# Editing a nanobody against an archaeal DUF3227 protein

The target is a DUF3227 domain-containing protein from a Candidatus Bathyarchaeota archaeon: MGLVRMACGEDKEIIEVFRNVFRRVISSCLGGSVVEAVLFLLRERLRRDPFEVLWDDPKAFYSEMFRVFGDGAKVLVSVLVVGINNKYGLREDPSRLLEVMRSGQGSPDYVRSFMRRVAEVAGGE

The starting binder is a nanobody (VHH): QVQLQESGGGLVQAGGSLRLSCAGSGRLSSFYNVAWFRQAPGKEREFVSSITRSDGSTVYRDSVKGRFTIARDNAANAVYLQMNSLKPEDTAVYYCAARPSLRAPQYWGQGTQVTVSS

The two are predicted to dock like this:
């Protein structure tokens, strides 16, 4: 049984904050043109906001990243998680997040909890 | 406009404990979250812990996880930070912050000094 969706507005705020964190961390690590190319390609392939897909269906999100970037998908997720950890003083596990996204086990609840934790710590920016 | 007031800071020996309190002029339970931040001299302000209104879920900075506990007391209209096993690295001004939503700016208290002597 998944969590009851309490508020659509709260989910959208978490997604928005996480999108901003993604842009900032990936831009800082890999450059602004890289982050924009990644988001453009994912939006084109998913036909939706990629971060709404990440919230709803992390496996679908990762599958499209893998189709576009191959093993680079693992690198992008790892860079994101390590960057978040360094920026905010967290110890999120990139391997655990990758496994959940790739396999679908424990998803979306695990990924949503991750996104919420990031939004909580980033919500001063 | 909500006013936040921290209390409970002070000087403590390493390994000791302190309990910080955050009281608000308005209902803290109406905010999306209440959080603790800290700032040591010459450093940027950093996140310490938060507690979320909706389900009471908590987030901790890794360096304090297992030592600090955030808790909410709605009847007292207060949020607490129990700090155990304190280290000199925890020395900082601790700030309570509350925000109406994730998009809204934080309301900040004035801070309370915590000094941990070795």
């Amino acid at each position: 049984m998944g969590l009851v969706r309490m508020a659509c507005g709260e989910d959208k705020e978490i997604i928005e904050v996480f999108r901003n964190v993604f842009r900032r961390v990936i831009s800082s690590c890999l450059g602004g043109s890289v982050v924009e190319a990644v988001l453009f390609l994912l939006r084109e392939r998913l036909r939706r906001d990629p971060f709404e897909v990440l919230w709803d269906d992390p496996k679908a999100f990762y599958s499209e990243m893998f189709r576009v970037f191959g093993d680079g998908a693992k690198v992008l997720v790892s860079v994101l998680v390590v960057g978040i950890n360094n920026k905010y003083g967290l110890r999120e596990d990139p391997s655990r997040l990758l496994e959940v996204m790739r396999s679908g086990q424990g998803s979306p609840d695990y990924v949503r909890s991750f996104m919420r934790r990031v939004a909580e710590v980033a919500g001063g920016e | 406009q909500v006013q936040l007031q921290e209390s409970g800071g002070g000087l403590v020996q390493a390994g000791g404990s302190l309990r910080l309190s955050c009281a608000g002029s308005g209902r803290l339970s109406s905010f999306y979250n209440v959080a603790w931040f800290r700032q040591a001299p010459g450093k940027e302000r950093e996140f310490v812990s938060s507690i979320t209104r909706s389900d009471g879920s908590t987030v901790y900075r890794d360096s304090v996880k297992g030592r600090f506990t955030i808790a909410r007391d709605n009847a007292a209209n207060a949020v607490y930070l129990q700090m155990n096993s304190l280290k000199p690295e925890d020395t900082a001004v601790y700030y309570c912050a509350a925000r109406p939503s994730l998009r809204a700016p934080q309301y900040w208290g004035q801070g309370t000094q915590v000094t941990v002597s070795s």

The site is largely helical. Target Glu10, Glu13 and Glu16 form an acidic stretch around Ile14, while a second stretch carries Arg116, Arg117, Ala119, Glu120 and Val121. Loop residues Tyr88 to Arg91 and Gly123 also meet the binder.

All structures and binding effects described here are computed, with none measured in an experiment. Numbering runs sequentially along each chain rather than following an antibody scheme.

## 1. Y32P

Proline replaces binder Tyr32, a CDR1 residue that lies against target Glu10 and Glu120 and hydrogen-bonds to the latter. The edit is predicted to be highly damaging, and no reliable bound arrangement emerges. Proline lacks both ring aromaticity and a hydroxyl, and it restricts the backbone, so lost contacts or a distorted loop could be responsible.

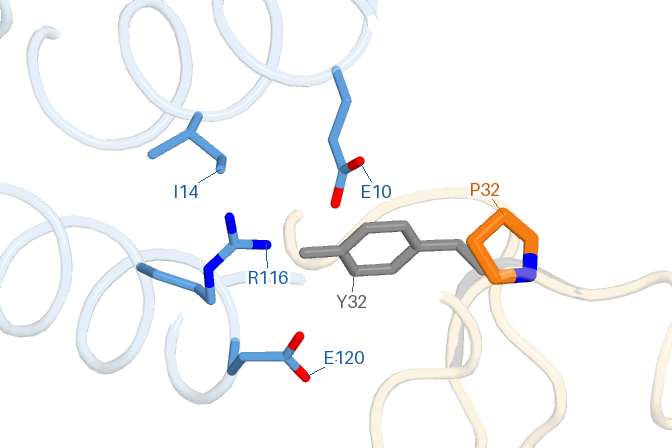
Y32P overlaid on the earlier pose near target Glu10 and Glu120, with the old side chain gray, the new one orange and target residues blue. Throughout, dashed lines are the polar contacts of just the one model drawn; the discussion ignores those that don't recur across predictions.

## 2. V59Y

Binder Val59 in CDR2, which rests against target Arg117 and Glu120, becomes tyrosine. The modelled interaction gets much weaker. The binder can no longer be placed with confidence, perhaps because the ring overfills a space suited to valine.

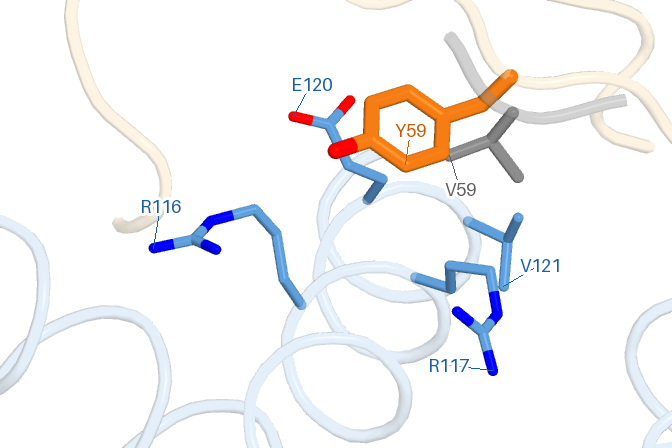
V59Y with target Arg117, Glu120 and Val121.

## 3. S54N

This design puts asparagine at binder Ser54, a CDR2 position without lasting target contact. The predicted effect is strongly negative, leaving the binding geometry uncertain. The contacts do not explain why.

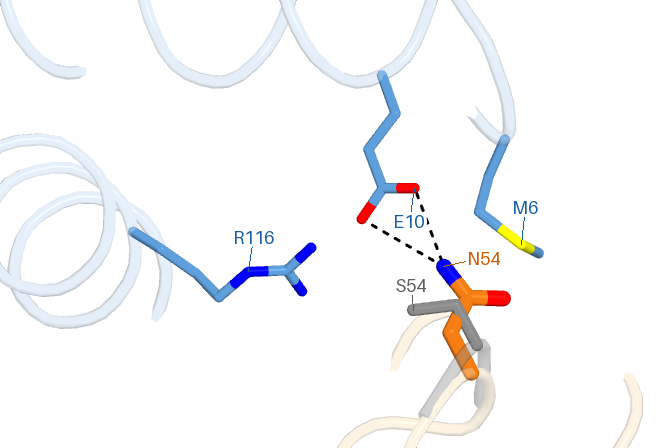
S54N with target Met6, Glu10 and Arg116.

## 4. S57Y

Tyrosine replaces binder Ser57, another CDR2 residue without lasting target contact. This design is predicted to bind far more tightly and becomes the working design.

Tyr57 lies against target Arg116, Arg117 and Glu120. Binder Asp55 gains a salt bridge to Arg116 and binder Leu102 reaches Glu120, while binder Ser50 loses its hydrogen bond to Glu120 and binder Val59 leaves Arg117. The ring probably helps by covering long, charged side chains that serine cannot reach. Arginine suits aromatic partners because it offers both a hydrocarbon stem and a flat, positive tip.

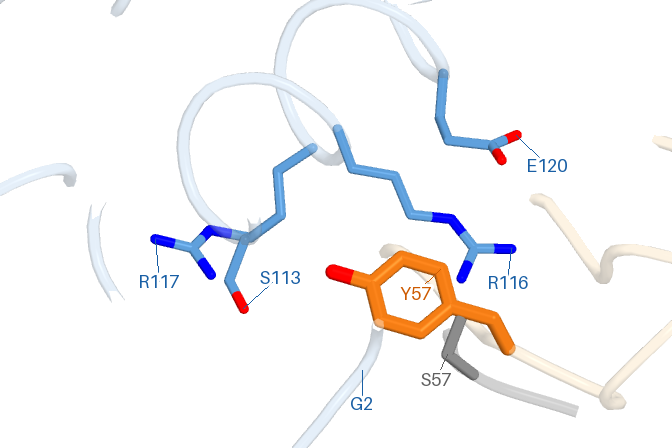
S57Y with target Arg116, Arg117 and Glu120.

## 5. Y57Q

Binder Tyr57, now spanning target Arg116, Arg117 and Glu120, becomes glutamine. The edit is predicted to destabilize the complex greatly, so tyrosine stays. Gln57 touches only Arg116, and the neighbouring contacts of binder Ser50 and Val59 return without making up the loss. A flexible polar chain seems a poor substitute for a broad ring.

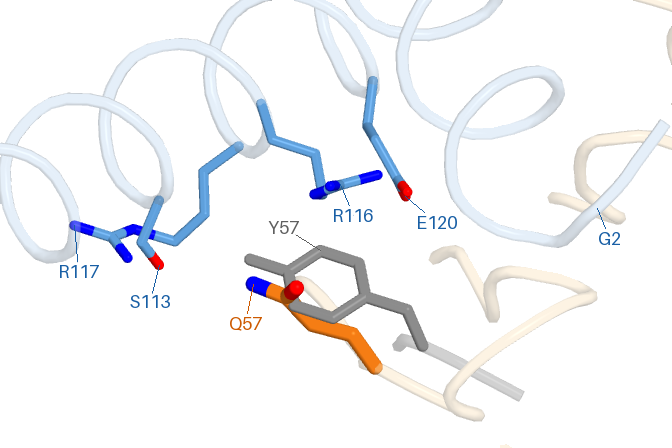
Y57Q with target Arg116, Arg117 and Glu120.

## 6. R99Q

In CDR3, glutamine replaces binder Arg99, which hydrogen-bonds to the backbone of target Glu120 and Gly123 and leans on Gly123. The design is predicted to bind much more weakly and has no dependable placement. Glutamine may lack the reach or positive charge needed beside these backbone carbonyls.

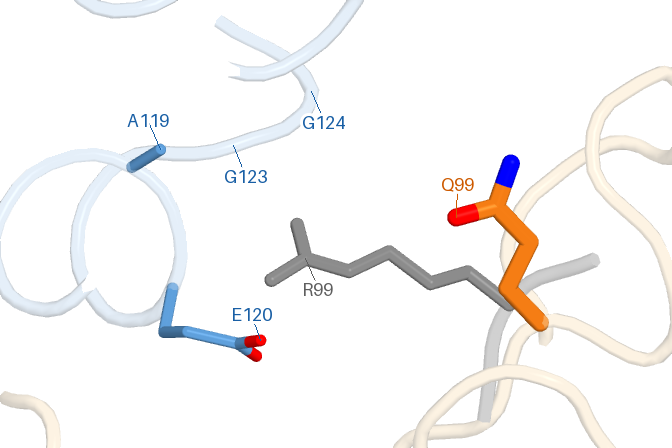
R99Q overlaid on the earlier pose, with target Glu120 and Gly123.

## 7. T52W

Binder Thr52 in CDR2, a hydrogen-bond partner of target Glu120, becomes tryptophan. The predicted effect is sharply negative, and the complex is poorly defined. The edit removes a hydroxyl and probably crowds the target helix with its large indole.

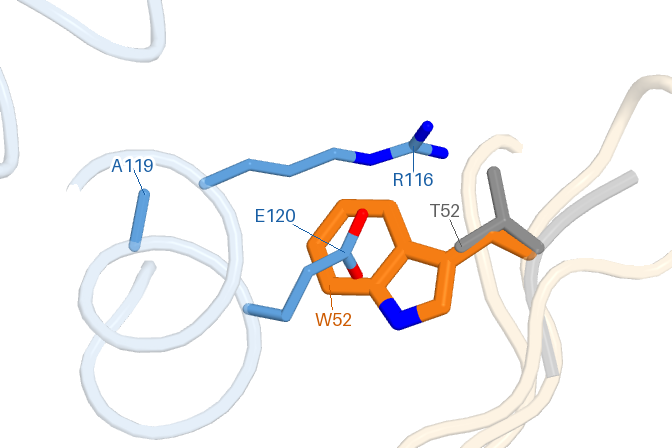
T52W overlaid on the earlier pose, with target Arg116 and Glu120.

## 8. Y57V

Valine takes the place of binder Tyr57, whose ring covers target Arg116, Arg117 and Glu120. The modelled interaction gets far weaker. Val57 makes no persistent target contact, although the bond from binder Ser50 to Glu120 returns. Hydrophobicity alone appears insufficient without the reach of a ring.

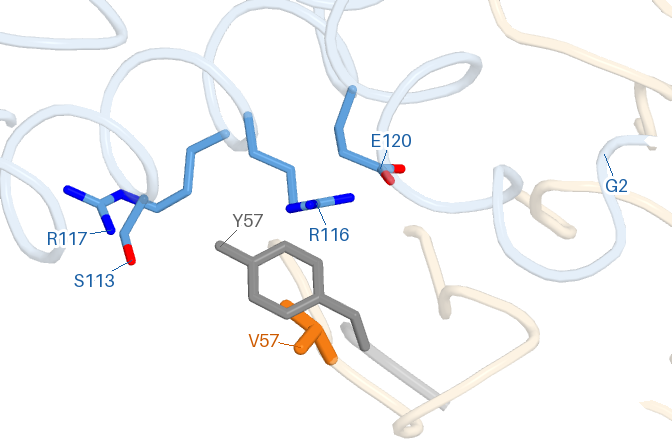
Y57V with target Arg116, Arg117 and Glu120.

## 9. Y57F

Phenylalanine replaces binder Tyr57, removing the hydroxyl from the ring that meets target Arg116, Arg117 and Glu120. The edit is predicted to be advantageous, and Phe57 enters the working design.

The ring keeps the same partners. Binder Ser50 again bonds to Glu120, and binder Val59 regains Arg117 while losing target Val121. Taken with the glutamine and valine results, this suggests that the aromatic surface is what counts. The hydroxyl may cost more to remove from water than it returns at the interface.

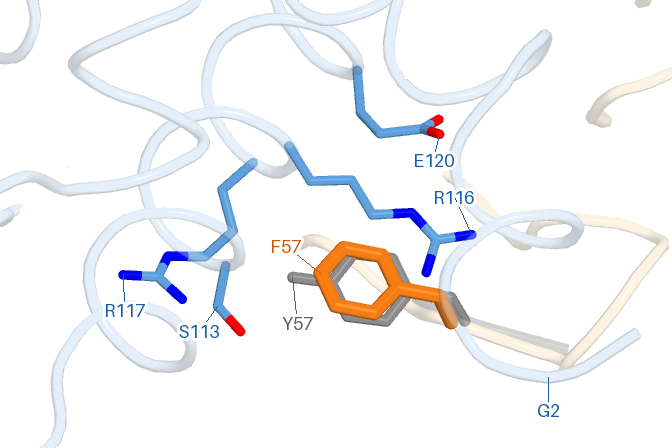
Y57F with target Arg116, Arg117 and Glu120.

## 10. R99N

Binder Arg99, currently touching target Gly123 and hydrogen-bonding to its backbone, becomes asparagine. This is predicted to be severely damaging, with no trustworthy bound structure. Like glutamine, asparagine is neutral and shorter than arginine, so these designs cannot separate a need for charge from a need for length.

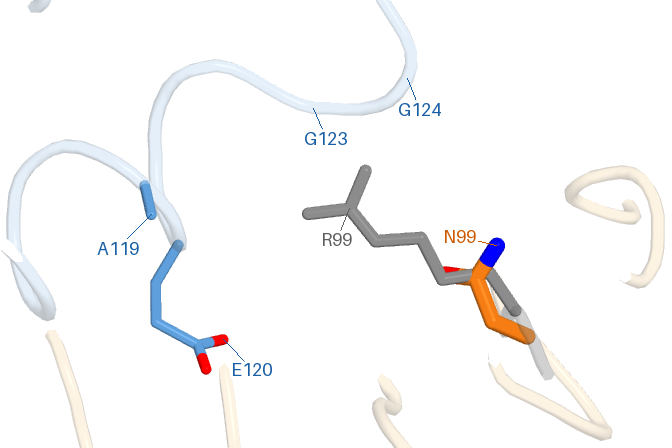
R99N overlaid on the earlier pose, with target Glu120 and Gly123.

## 11. S50R

Arginine replaces binder Ser50, the CDR2 residue hydrogen-bonded to target Glu120. The change is predicted to destabilize the complex greatly, and the binder's position becomes uncertain. Arginine could in principle pair with glutamate, but it probably has no room where a serine already reaches that partner.

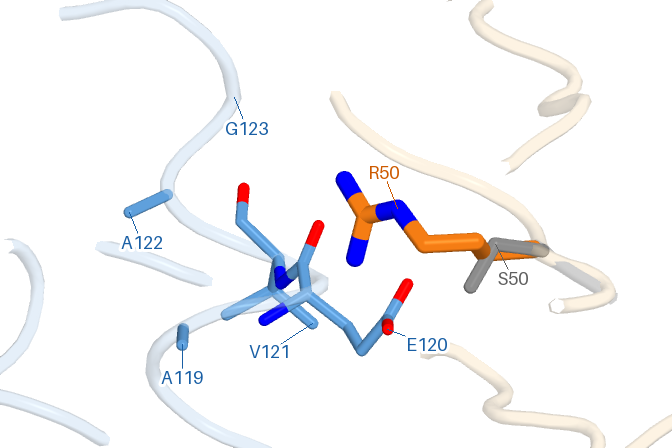
S50R overlaid on the earlier pose, with target Glu120 and Val121.

## 12. R103L

Binder Arg103 in CDR3 lies along target Glu13 and Glu16, forming salt bridges with them, and here becomes leucine. The modelled interaction gets stronger, so Leu103 joins Phe57 in the working design.

Leucine still touches these glutamates. Elsewhere, binder Thr52 gains a hydrogen bond to target Arg116, binder Asp55 meets target Arg5, and binder Leu102 forms a backbone hydrogen bond with target Gly124. Binder Arg99 loses its hold on Gly123. Exposed salt bridges often contribute little because water competes for the charges, so covering the glutamates' carbon stems may serve better. The wider rearrangement could also contribute.

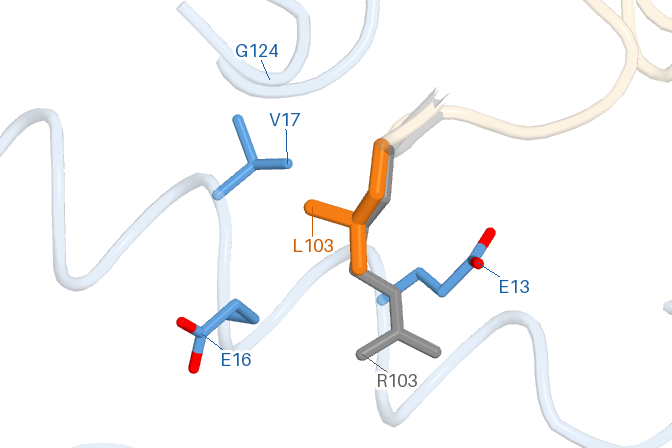
R103L with target Glu13, Glu16 and Val17.

## 13. L102V

Valine replaces binder Leu102 in CDR3, which nestles among target Glu13, Ile14, Ala119 and Glu120 and hydrogen-bonds through its backbone to Glu13 and Gly124. The edit is predicted to be tolerated, with essentially no change, and the working design keeps leucine.

Val102 touches only Glu13 and Ile14 and loses the backbone bonds. Several other contacts disappear, including a hydrogen bond from binder Ser101 to Glu13. However, binder Arg99 now bonds to the Ala119 backbone, forms a salt bridge with Glu120 and touches Gly123, which may compensate.

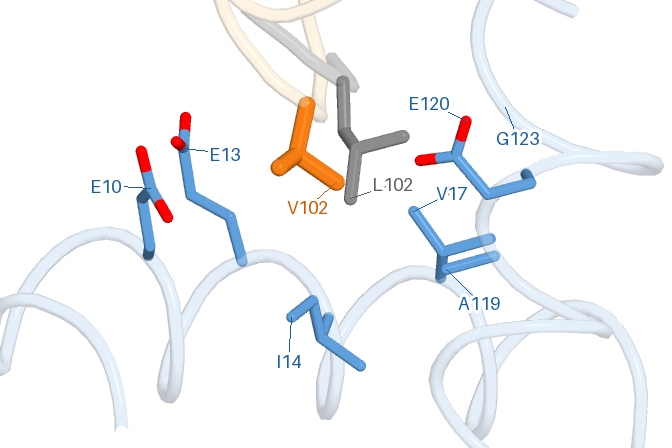
L102V with target Glu13, Ile14, Ala119 and Glu120.

## 14. S101H

Binder Ser101, the CDR3 residue hydrogen-bonded to target Glu13, becomes histidine. This design is predicted to bind more weakly, so serine stays.

His101 keeps the bond, but binder Thr52 switches from target Arg116 to Glu120, binder Leu102 trades Glu120 for Val17, and binder Asp55 leaves Arg5. The larger side chain may shift the binder into a less favorable fit.

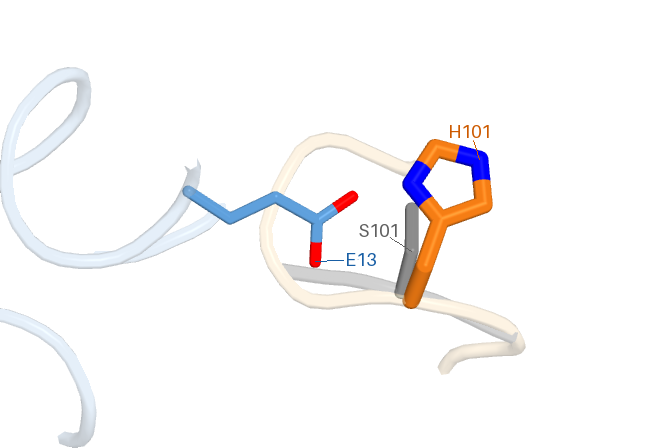
S101H with target Glu13.

## 15. L102F

Phenylalanine replaces binder Leu102 amid target Glu13, Ile14, Ala119 and Glu120. The predicted effect is strongly negative.

Phe102 touches the same residues but loses the backbone bonds to Glu13 and Gly124, while binder Thr52 regains Glu120 and binder Arg99 regains Gly123. Valine loses those backbone bonds without a net penalty, so the ring's bulk is the likelier problem.

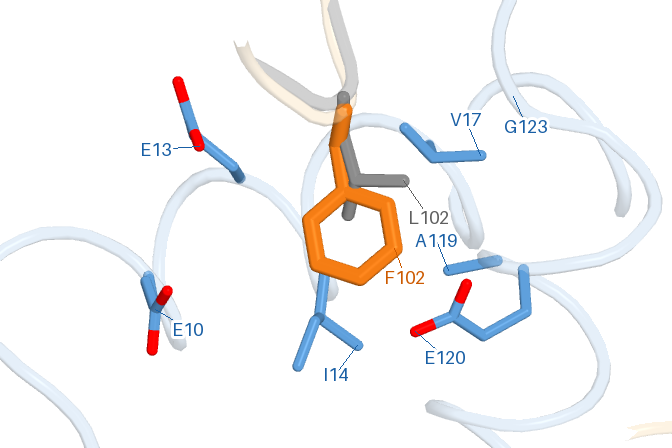
L102F with target Glu13, Ile14, Ala119 and Glu120.

## 16. Y32I

Binder Tyr32, still resting against target Glu10 and Glu120 and hydrogen-bonded to Glu120, becomes isoleucine. The modelled interaction gets much weaker, and no convincing bound arrangement remains. Isoleucine lacks proline's backbone restriction yet also fares poorly, which points to the loss of tyrosine's ring, hydroxyl or both.

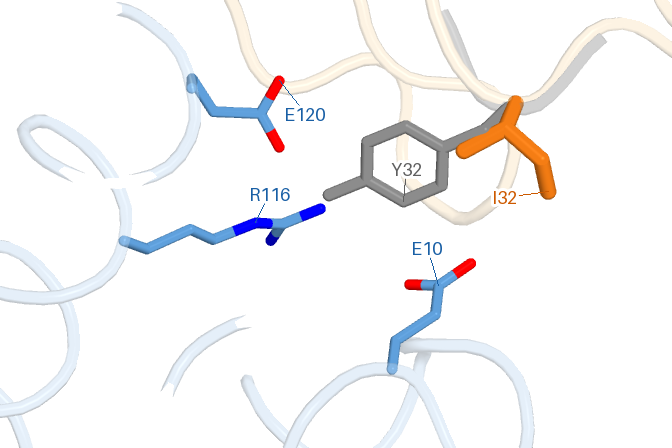
Y32I overlaid on the earlier pose, with target Glu10 and Glu120.

## The final design and what the target wants

The best design overall is design 12, carrying S57F/R103L relative to the start. It is predicted to bind far more tightly than the starting nanobody, and its interface is modelled with confidence.

Its sequence is: QVQLQESGGGLVQAGGSLRLSCAGSGRLSSFYNVAWFRQAPGKEREFVSSITRSDGFTVYRDSVKGRFTIARDNAANAVYLQMNSLKPEDTAVYYCAARPSLLAPQYWGQGTQVTVSS

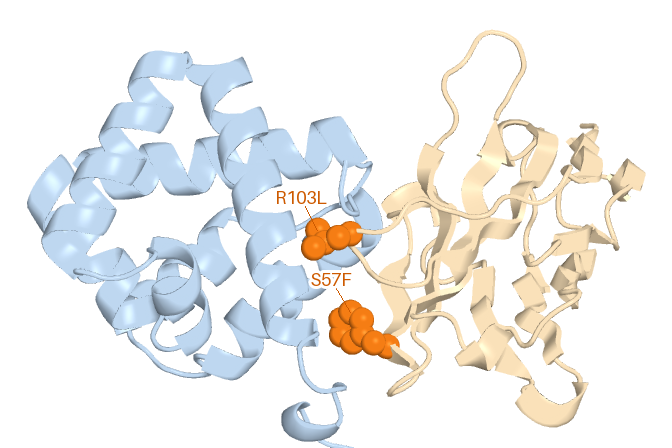
The final complex, with the target pale blue, the binder pale orange and the S57F/R103L side chains as orange spheres.

The predictions favor a binder that surrounds target Glu120, with hydrogen bonds from binder Tyr32 and Asn33 and cover from binder Phe57, Val59 and Leu102. Position 57 does best with an aromatic ring across target Arg116 and Arg117, preferably phenylalanine. Facing the acidic stretch, the predictions favor serine over histidine at 101, a modest aliphatic side chain at 102, and leucine over arginine at 103.

Other modelled contacts link binder Asp55 to target Arg116, framework Phe47 to target Val121, and framework Arg61 and Asp62 to the target loop from Tyr88 to Arg91. These binder positions, like Asn33, remain untested by edits.

The predictions argue against bulky replacements at binder positions 50, 52, 59 and 102, and against giving up Tyr32. They also favor keeping Ser54 and Arg99, although neither holds a steady contact in the final model. A residue without contacts is not necessarily free to change, and an opposite charge is not necessarily the best partner for this target's glutamates.